Client: Which surface of this YfcL family protein does the minibinder cover?

Target: MSDPFAQRAKAVQQTLLVMEQNAADGELFALGYMIPQIALVQEMAEYDPAEVDADDFDATYWQWLESTFAQDNMSDADQEQIAQLWQTAAARADL

Starting binder: SIAKLMKEVLSALEEIVEKRPGSDEEILEEMQESAKEIFERFGFDEEFLEFVMNLVENFHKKNQ

Co-folded model of the target and the binder:
């Protein structure tokens, strides 16, 4: 019935989509990297909905992004920009 | 890779804006066609295509 992991994923996704609508051109790569990977995390995560919460999504998503930074050889500047956008999105999605 | 897709799409859009190949409508059409051609090489699903095409429209609006 309740799935707080999936609910948090949706809230973060909607928040990032709003941020993308208002983003400067220099933020578009970072947001385009972040937004589609929410769906991947939801598809690949294996969990019992009764045993997880919103914080579990946040941790899983960020760990996923960090692993992809290594695979994609992301620059330090892009990683820092994505980290800042993530902190903003996570805070806004609480509201 | 999502990173490679996004870099190729955004680079193509920036080139089209810089060239300004015609009216606003012609620019958008060229952006949409270029992004779609790039996207098709990566084999992602249609939900991801929809996201990319919305990003193209937003980019065009901001650069009118």
């Amino acid at each position: 019935m309740s799935d707080p992991f999936a609910q948090r994923a949706k809230a973060v996704q909607q928040t990032l989509l709003v941020m993308e609508q208002n983003a400067a051109d220099g933020e578009l790569f970072a947001l385009g990297y972040m937004i589609p990977q929410i769906a991947l995390v939801q598809e690949m995560a294996e969990y019992d909905p009764a045993e997880v919460d919103a914080d579990d999504f946040d941790a899983t998503y960020w760990q996923w992004l960090e692993s992809t930074f290594a695979q994609d050889n992301m620059s330090d500047a892009d990683q820092e920009q994505i980290a800042q956008l993530w902190q903003t999105a996570a805070a806004r999605a609480d509201l | 890779s999502i990173a490679k897709l996004m870099k190729e799409v955004l680079s193509a859009l920036e080139e089209i804006v810089e060239k300004r190949p015609g009216s606003d409508e012609e620019i958008l059409e060229e952006m949409q066609e270029s992004a779609k051609e790039i996207f098709e090489r990566f084999g992602f699903d249609e939900e991801f295509l929809e996201f990319v095409m919305n990003l193209v429209e937003n980019f065009h609006k901001k650069n009118q």

Consultant: A mostly helical patch, with target Leu28, Phe29, Gly32, Tyr33, Ile35 and Pro36 forming a largely nonpolar centre and Glu20, Asp25 and Asp72 adding acidic edges. The 64-residue binder lays its first and third helices across it. All structures and binding effects here are computed predictions, and experiments might show otherwise.

Client: With the starting binder as the incumbent, what does A3E+F48M do? Binder Ala3 sits against target Phe29, Tyr33 and Asp72, and binder Phe48 against target Pro36.

Consultant: Predicted binding is weaker, and no reliable pose emerges. Glutamate may be repelled by target Asp72, but the two mutations cannot be judged separately.

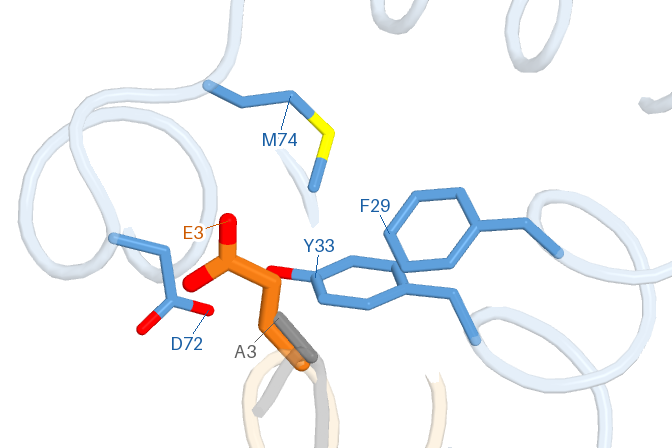
A3E beside target Phe29, Tyr33, Asp72 and Met74, with the old side chain gray, the new one orange and target residues blue. In every panel, a dashed line is a polar contact in that particular model; the discussion ignores those that don't recur across predictions.

Client: What about A3P+F51A? Besides Ala3, it replaces binder Phe51, which meets target Leu17, Gly32, Ile35 and Pro36 from the third helix.

Consultant: The pair is predicted to be very damaging, leaving the binder's placement uncertain. Proline could disturb the start of the first helix, while alanine gives up a broad nonpolar surface.

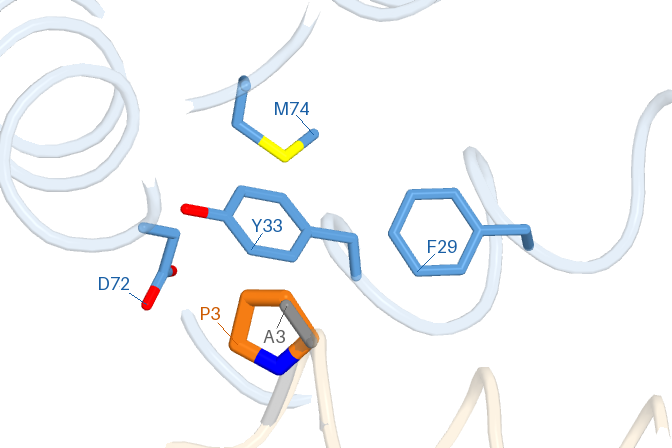
A3P laid onto the incumbent's pose, near target Phe29, Tyr33 and Asp72.

Client: And I2Y+A3Q? Binder Ile2, next to that same alanine, rests on target Tyr33 and Gln37.

Consultant: Predicted binding is much weaker. There is no dependable complex to inspect, though enlarging two neighbouring side chains might crowd target Tyr33.

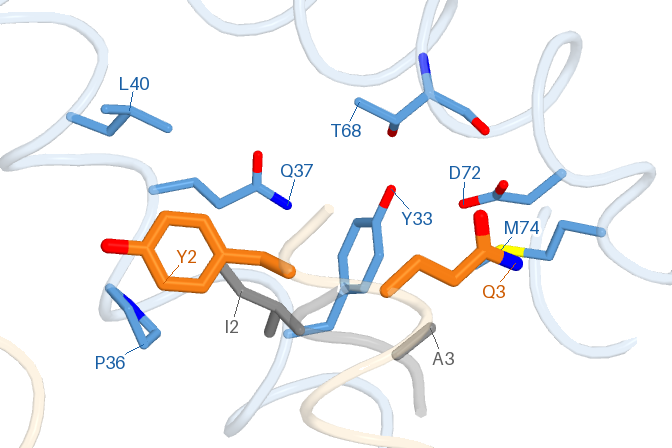
I2Y+A3Q among target Tyr33, Pro36, Gln37 and Asp72.

Client: Suppose A3R is the only mutation, at the spot facing target Phe29, Tyr33 and Asp72.

Consultant: It is predicted to impair binding, with no clear docking arrangement. A charge opposite to that of target Asp72 is apparently not enough.

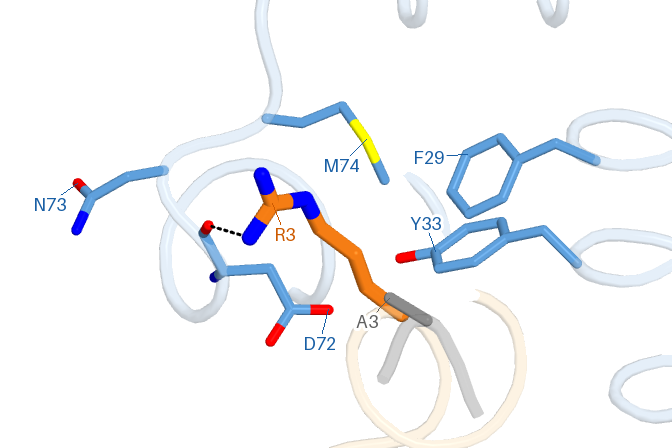
A3R with target Phe29, Tyr33, Asp72 and Asn73.

Client: How does K7A+F59W fare? Binder Lys7 lies on target Phe29, and binder Phe59 on target Asp25 and Leu28.

Consultant: This design has far weaker predicted binding and no trustworthy pose. Alanine may uncover target Phe29, or tryptophan may be too large for its site.

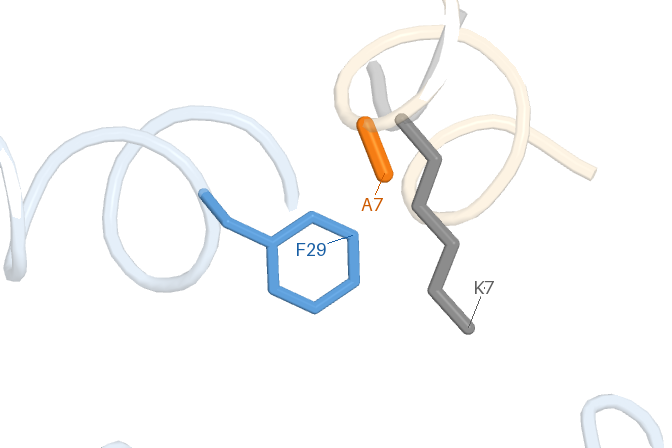
K7A superimposed on the incumbent's pose, beside target Phe29.

Client: What if A3L puts a larger nonpolar group against target Phe29, Tyr33 and Asp72?

Consultant: Leucine is predicted to impair binding severely. The geometry is unresolved, so the cause is unclear, but nearby aromatic rings do not guarantee room for a branched side chain.

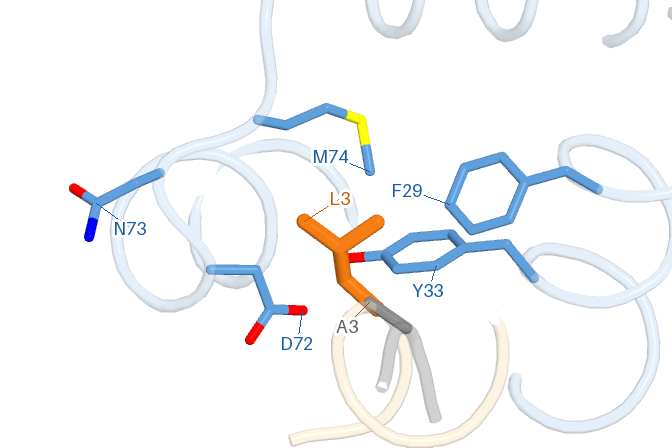
A3L facing target Phe29, Tyr33, Asp72 and Met74.

Client: Consider L10F+F51V. Binder Leu10 touches target Leu28 and Phe29, while binder Phe51 covers the area around target Ile35.

Consultant: Together they are predicted to be highly damaging, and no convincing complex results. Added bulk on one helix and lost bulk on the other could each spoil the fit.

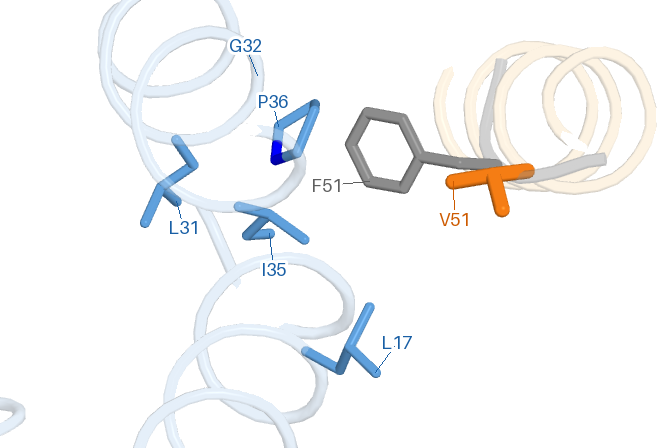
F51V placed on the incumbent's pose, with target Leu17, Gly32, Ile35 and Pro36.

Client: What does F51W do where phenylalanine meets target Leu17, Gly32, Ile35 and Pro36?

Consultant: Predicted binding is stronger, and this design becomes the incumbent. Binder Trp51 keeps target Ile35 and Pro36, and trades Leu17 and Gly32 for Ala39. Elsewhere, binder Ile2 reaches target Pro36, binder Asn54 hydrogen-bonds to target Glu20, and binder Lys62 leans on target Ala23. The larger ring plausibly seats both helices better.

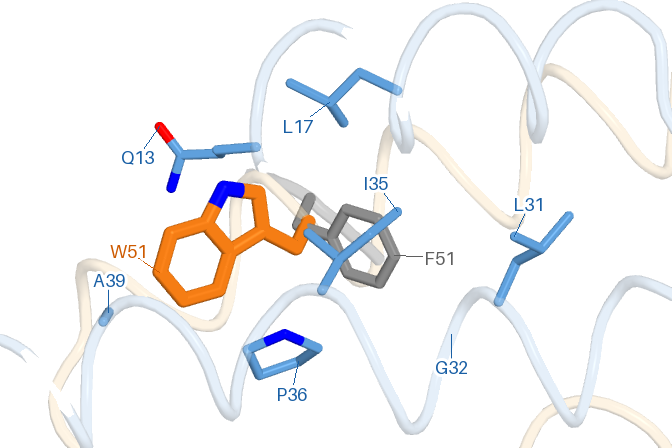
F51W amid target Leu17, Gly32, Ile35, Pro36 and Ala39.

Client: Keeping Trp51, what about A3K? The alanine still contacts target Phe29, Tyr33 and Asp72.

Consultant: It is predicted to impair binding greatly. Lysine retains those neighbours, adds target Met74 and hydrogen-bonds to the backbone of target Asp72 and Asn73. However, binder Ile2, Lys7 and Leu10 lose their respective contacts with target Pro36, Phe29 and Leu28. Accommodating lysine may shift the first helix, outweighing some added contacts on the third.

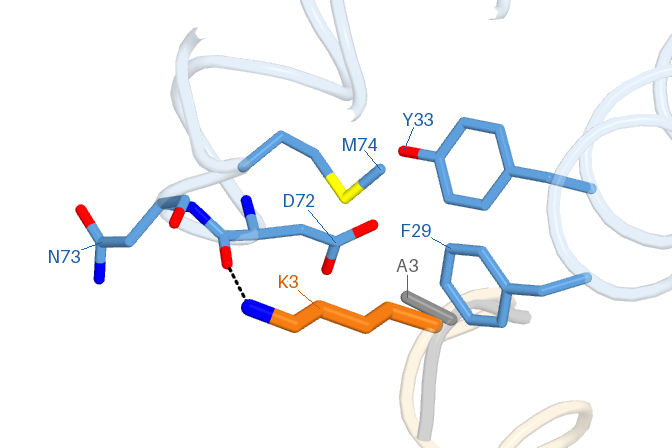
A3K alongside target Phe29, Tyr33, Asp72, Asn73 and Met74.

Client: And A3K+F39V? It replaces the same alanine plus binder Phe39, a second-helix residue with no lasting target contact.

Consultant: Predicted binding is much stronger, so both mutations enter the incumbent. Binder Lys3 makes the same contacts as in the previous design, but now binder Lys7 and Leu10 keep theirs, and Lys7 forms a salt bridge with target Asp78. Binder Trp51 gains target Gln13 and Leu17 while leaving Ala39, and binder Ile2 and Phe48 lose target Pro36 and Leu40, respectively.

Only F39V separates these two designs, so it makes the difference when Lys3 is present. Perhaps the smaller residue lets the binder's helices settle differently. Its effect without Lys3 is unknown.

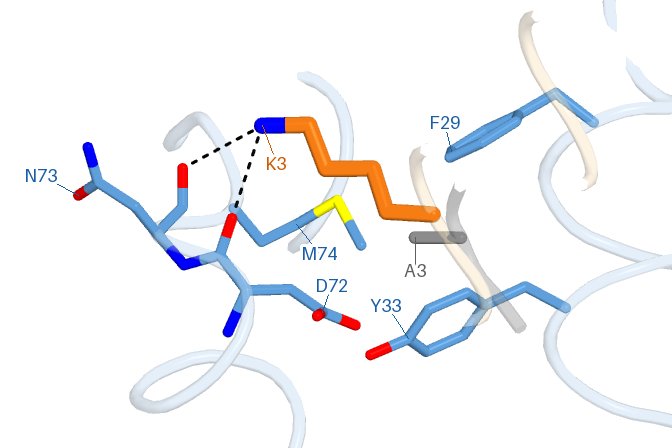
A3K in the A3K+F39V design, with target Phe29, Tyr33, Asp72, Asn73 and Met74.

Client: What happens with N58P? Binder Asn58 hydrogen-bonds to target Glu20 and touches Gln21.

Consultant: Proline is predicted to be very damaging, with no settled binding mode. It cannot donate that hydrogen bond and probably distorts the third helix.

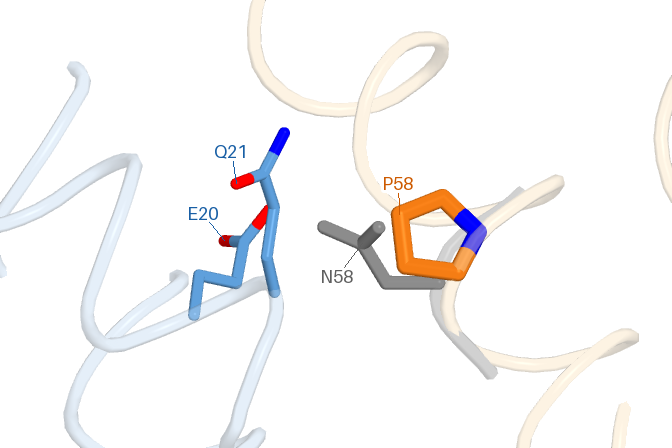
N58P overlaid on the incumbent's pose, near target Glu20 and Gln21.

Client: How about I2T+E47D? Binder Ile2 lies against target Tyr33 and Gln37, whereas binder Glu47 just grazes target Ala39.

Consultant: Predicted binding is far weaker, and the pose is uncertain. Threonine offers less nonpolar surface and aspartate suits helices less than glutamate does, so either could contribute.

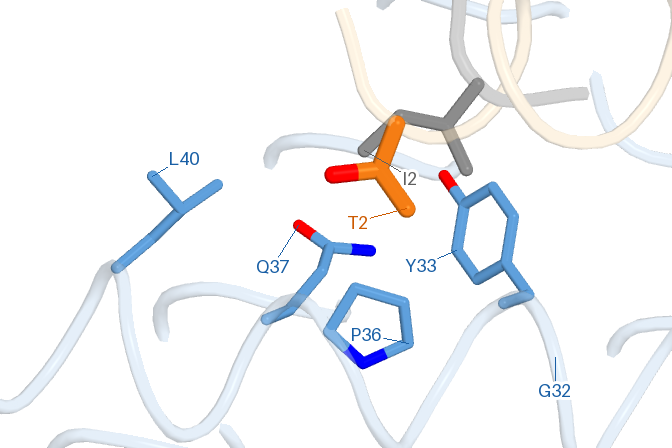
I2T next to target Tyr33, Pro36 and Gln37.

Client: Take F48M+N54T. Binder Phe48 contacts target Pro36, and binder Asn54 has its hydrogen bond to target Glu20.

Consultant: The pair is predicted to improve binding and is carried into the incumbent. Binder Met48 stays on target Pro36, while binder Thr54 loses the hydrogen bond and only brushes target Leu17 and Glu20. Binder Leu55 now meets target Leu28, and binder Asn58 fits against target Glu20. Closer packing may repay the lost bond, though neither mutation can be credited alone.

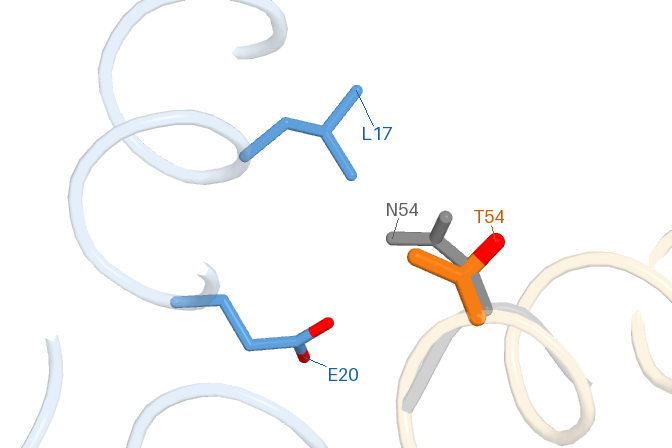
N54T with target Leu17 and Glu20.

Client: What of M6I, where binder Met6 covers target Phe29 and Gly32?

Consultant: It is predicted to be tolerated, with binding about unchanged, so the incumbent keeps methionine. Isoleucine holds both contacts, and binder Leu55 additionally reaches target Gly32. Either nonpolar side chain seems to fill the space.

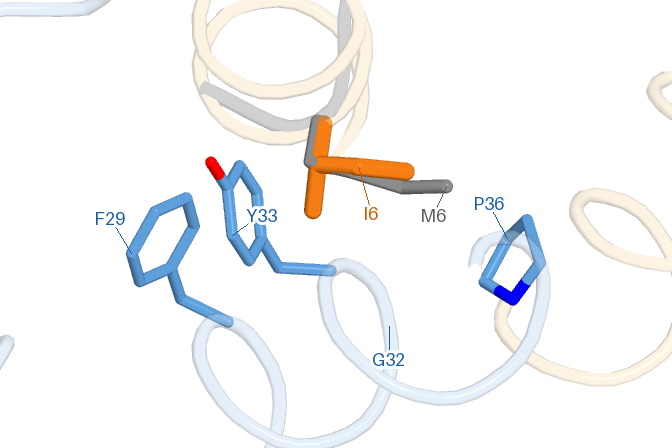
M6I against target Phe29, Gly32, Tyr33 and Pro36.

Client: And D24E+M48D? Binder Asp24, in the second helix, has no consistent target partner, and binder Met48 sits on target Pro36.

Consultant: This design is predicted to impair binding sharply. Binder Asp48 makes no sustained contact, binder Lys7 loses target Phe29 and Asp78, and binder Leu10 loses target Leu28. New contacts, including binder Phe44 with target Pro36, do not compensate. A short, charged group probably suits this nonpolar site poorly, although D24E may contribute.

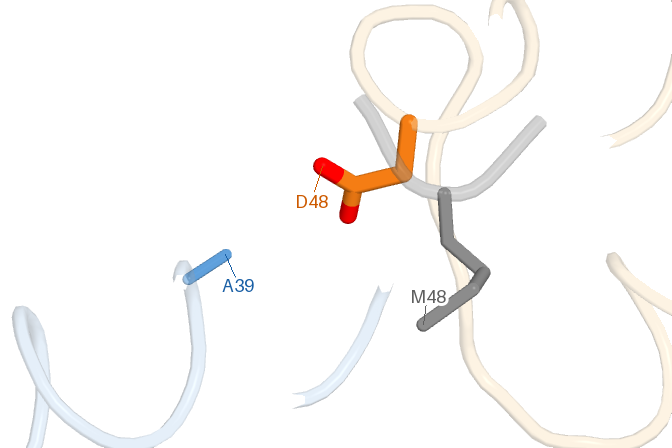
M48D near target Ala39, with the old binder laid onto the new pose.

Client: What does I2H+L10G do? Binder Ile2 touches target Tyr33 and Gln37, and binder Leu10 touches target Leu28 and Phe29.

Consultant: Much weaker binding is predicted, without a reliable arrangement. Histidine is more polar, and glycine removes a side chain while loosening the helix, so both may undermine the packing.

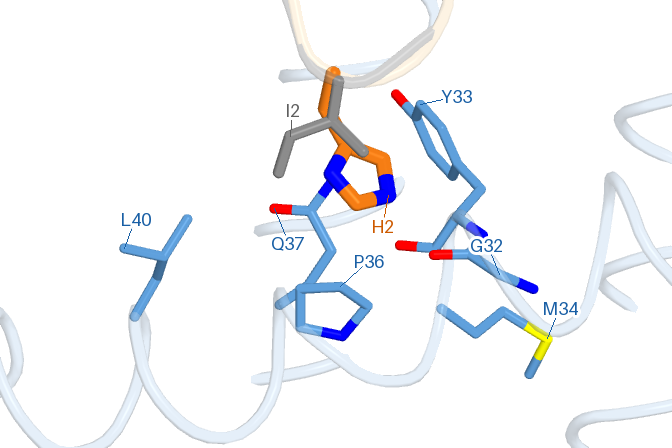
I2H mapped onto the incumbent's pose, beside target Tyr33, Pro36 and Gln37.

Client: Which design ranks highest overall?

Consultant: The one carrying A3K+F39V+F48M+F51W+N54T. Its predicted binding is much stronger than the starting binder's, and its interface is modelled with confidence.

Its sequence: SIKKLMKEVLSALEEIVEKRPGSDEEILEEMQESAKEIVERFGFDEEMLEWVMTLVENFHKKNQ

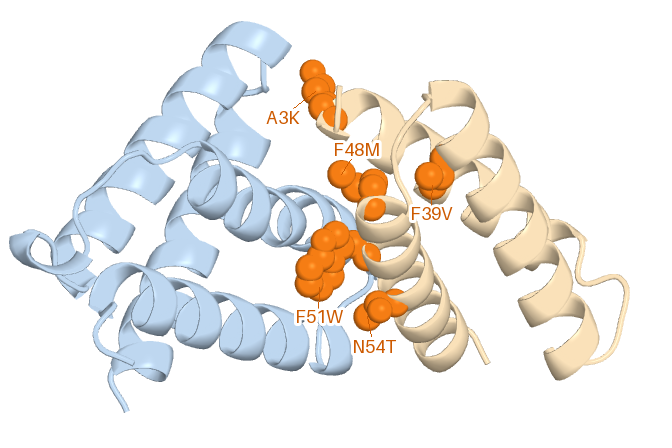
The whole final complex, with the target pale blue, the binder pale orange and side chains that differ from the start as orange spheres.

Client: So what does this target want from a binder?

Consultant: The predictions favor a nonpolar centre with polar contacts around it. On the binder's first helix, Ile2, Met6 or Ile6, and Leu10 cover target Leu28, Phe29, Gly32 and Tyr33. On its third, a large aromatic at 51, preferably tryptophan, spans target Leu17, Ile35 and Pro36, supported by nonpolar binder residues at 48, 55 and 59.

At the edges, binder Lys7 pairs with target Asp78, binder Asn58 and Asn63 hydrogen-bond to target Glu20 and Asp25, and binder Lys3 and Lys62 bond to the target's backbone. Lys3 is favored only alongside binder Val39, so residues away from the interface matter too.

The predictions disfavor proline at binder position 58 and enlarging position 3 on its own. With less certainty, since these mutations come in pairs, they also argue against small residues at 10 or 51, polar ones at 2, and aspartate at 48.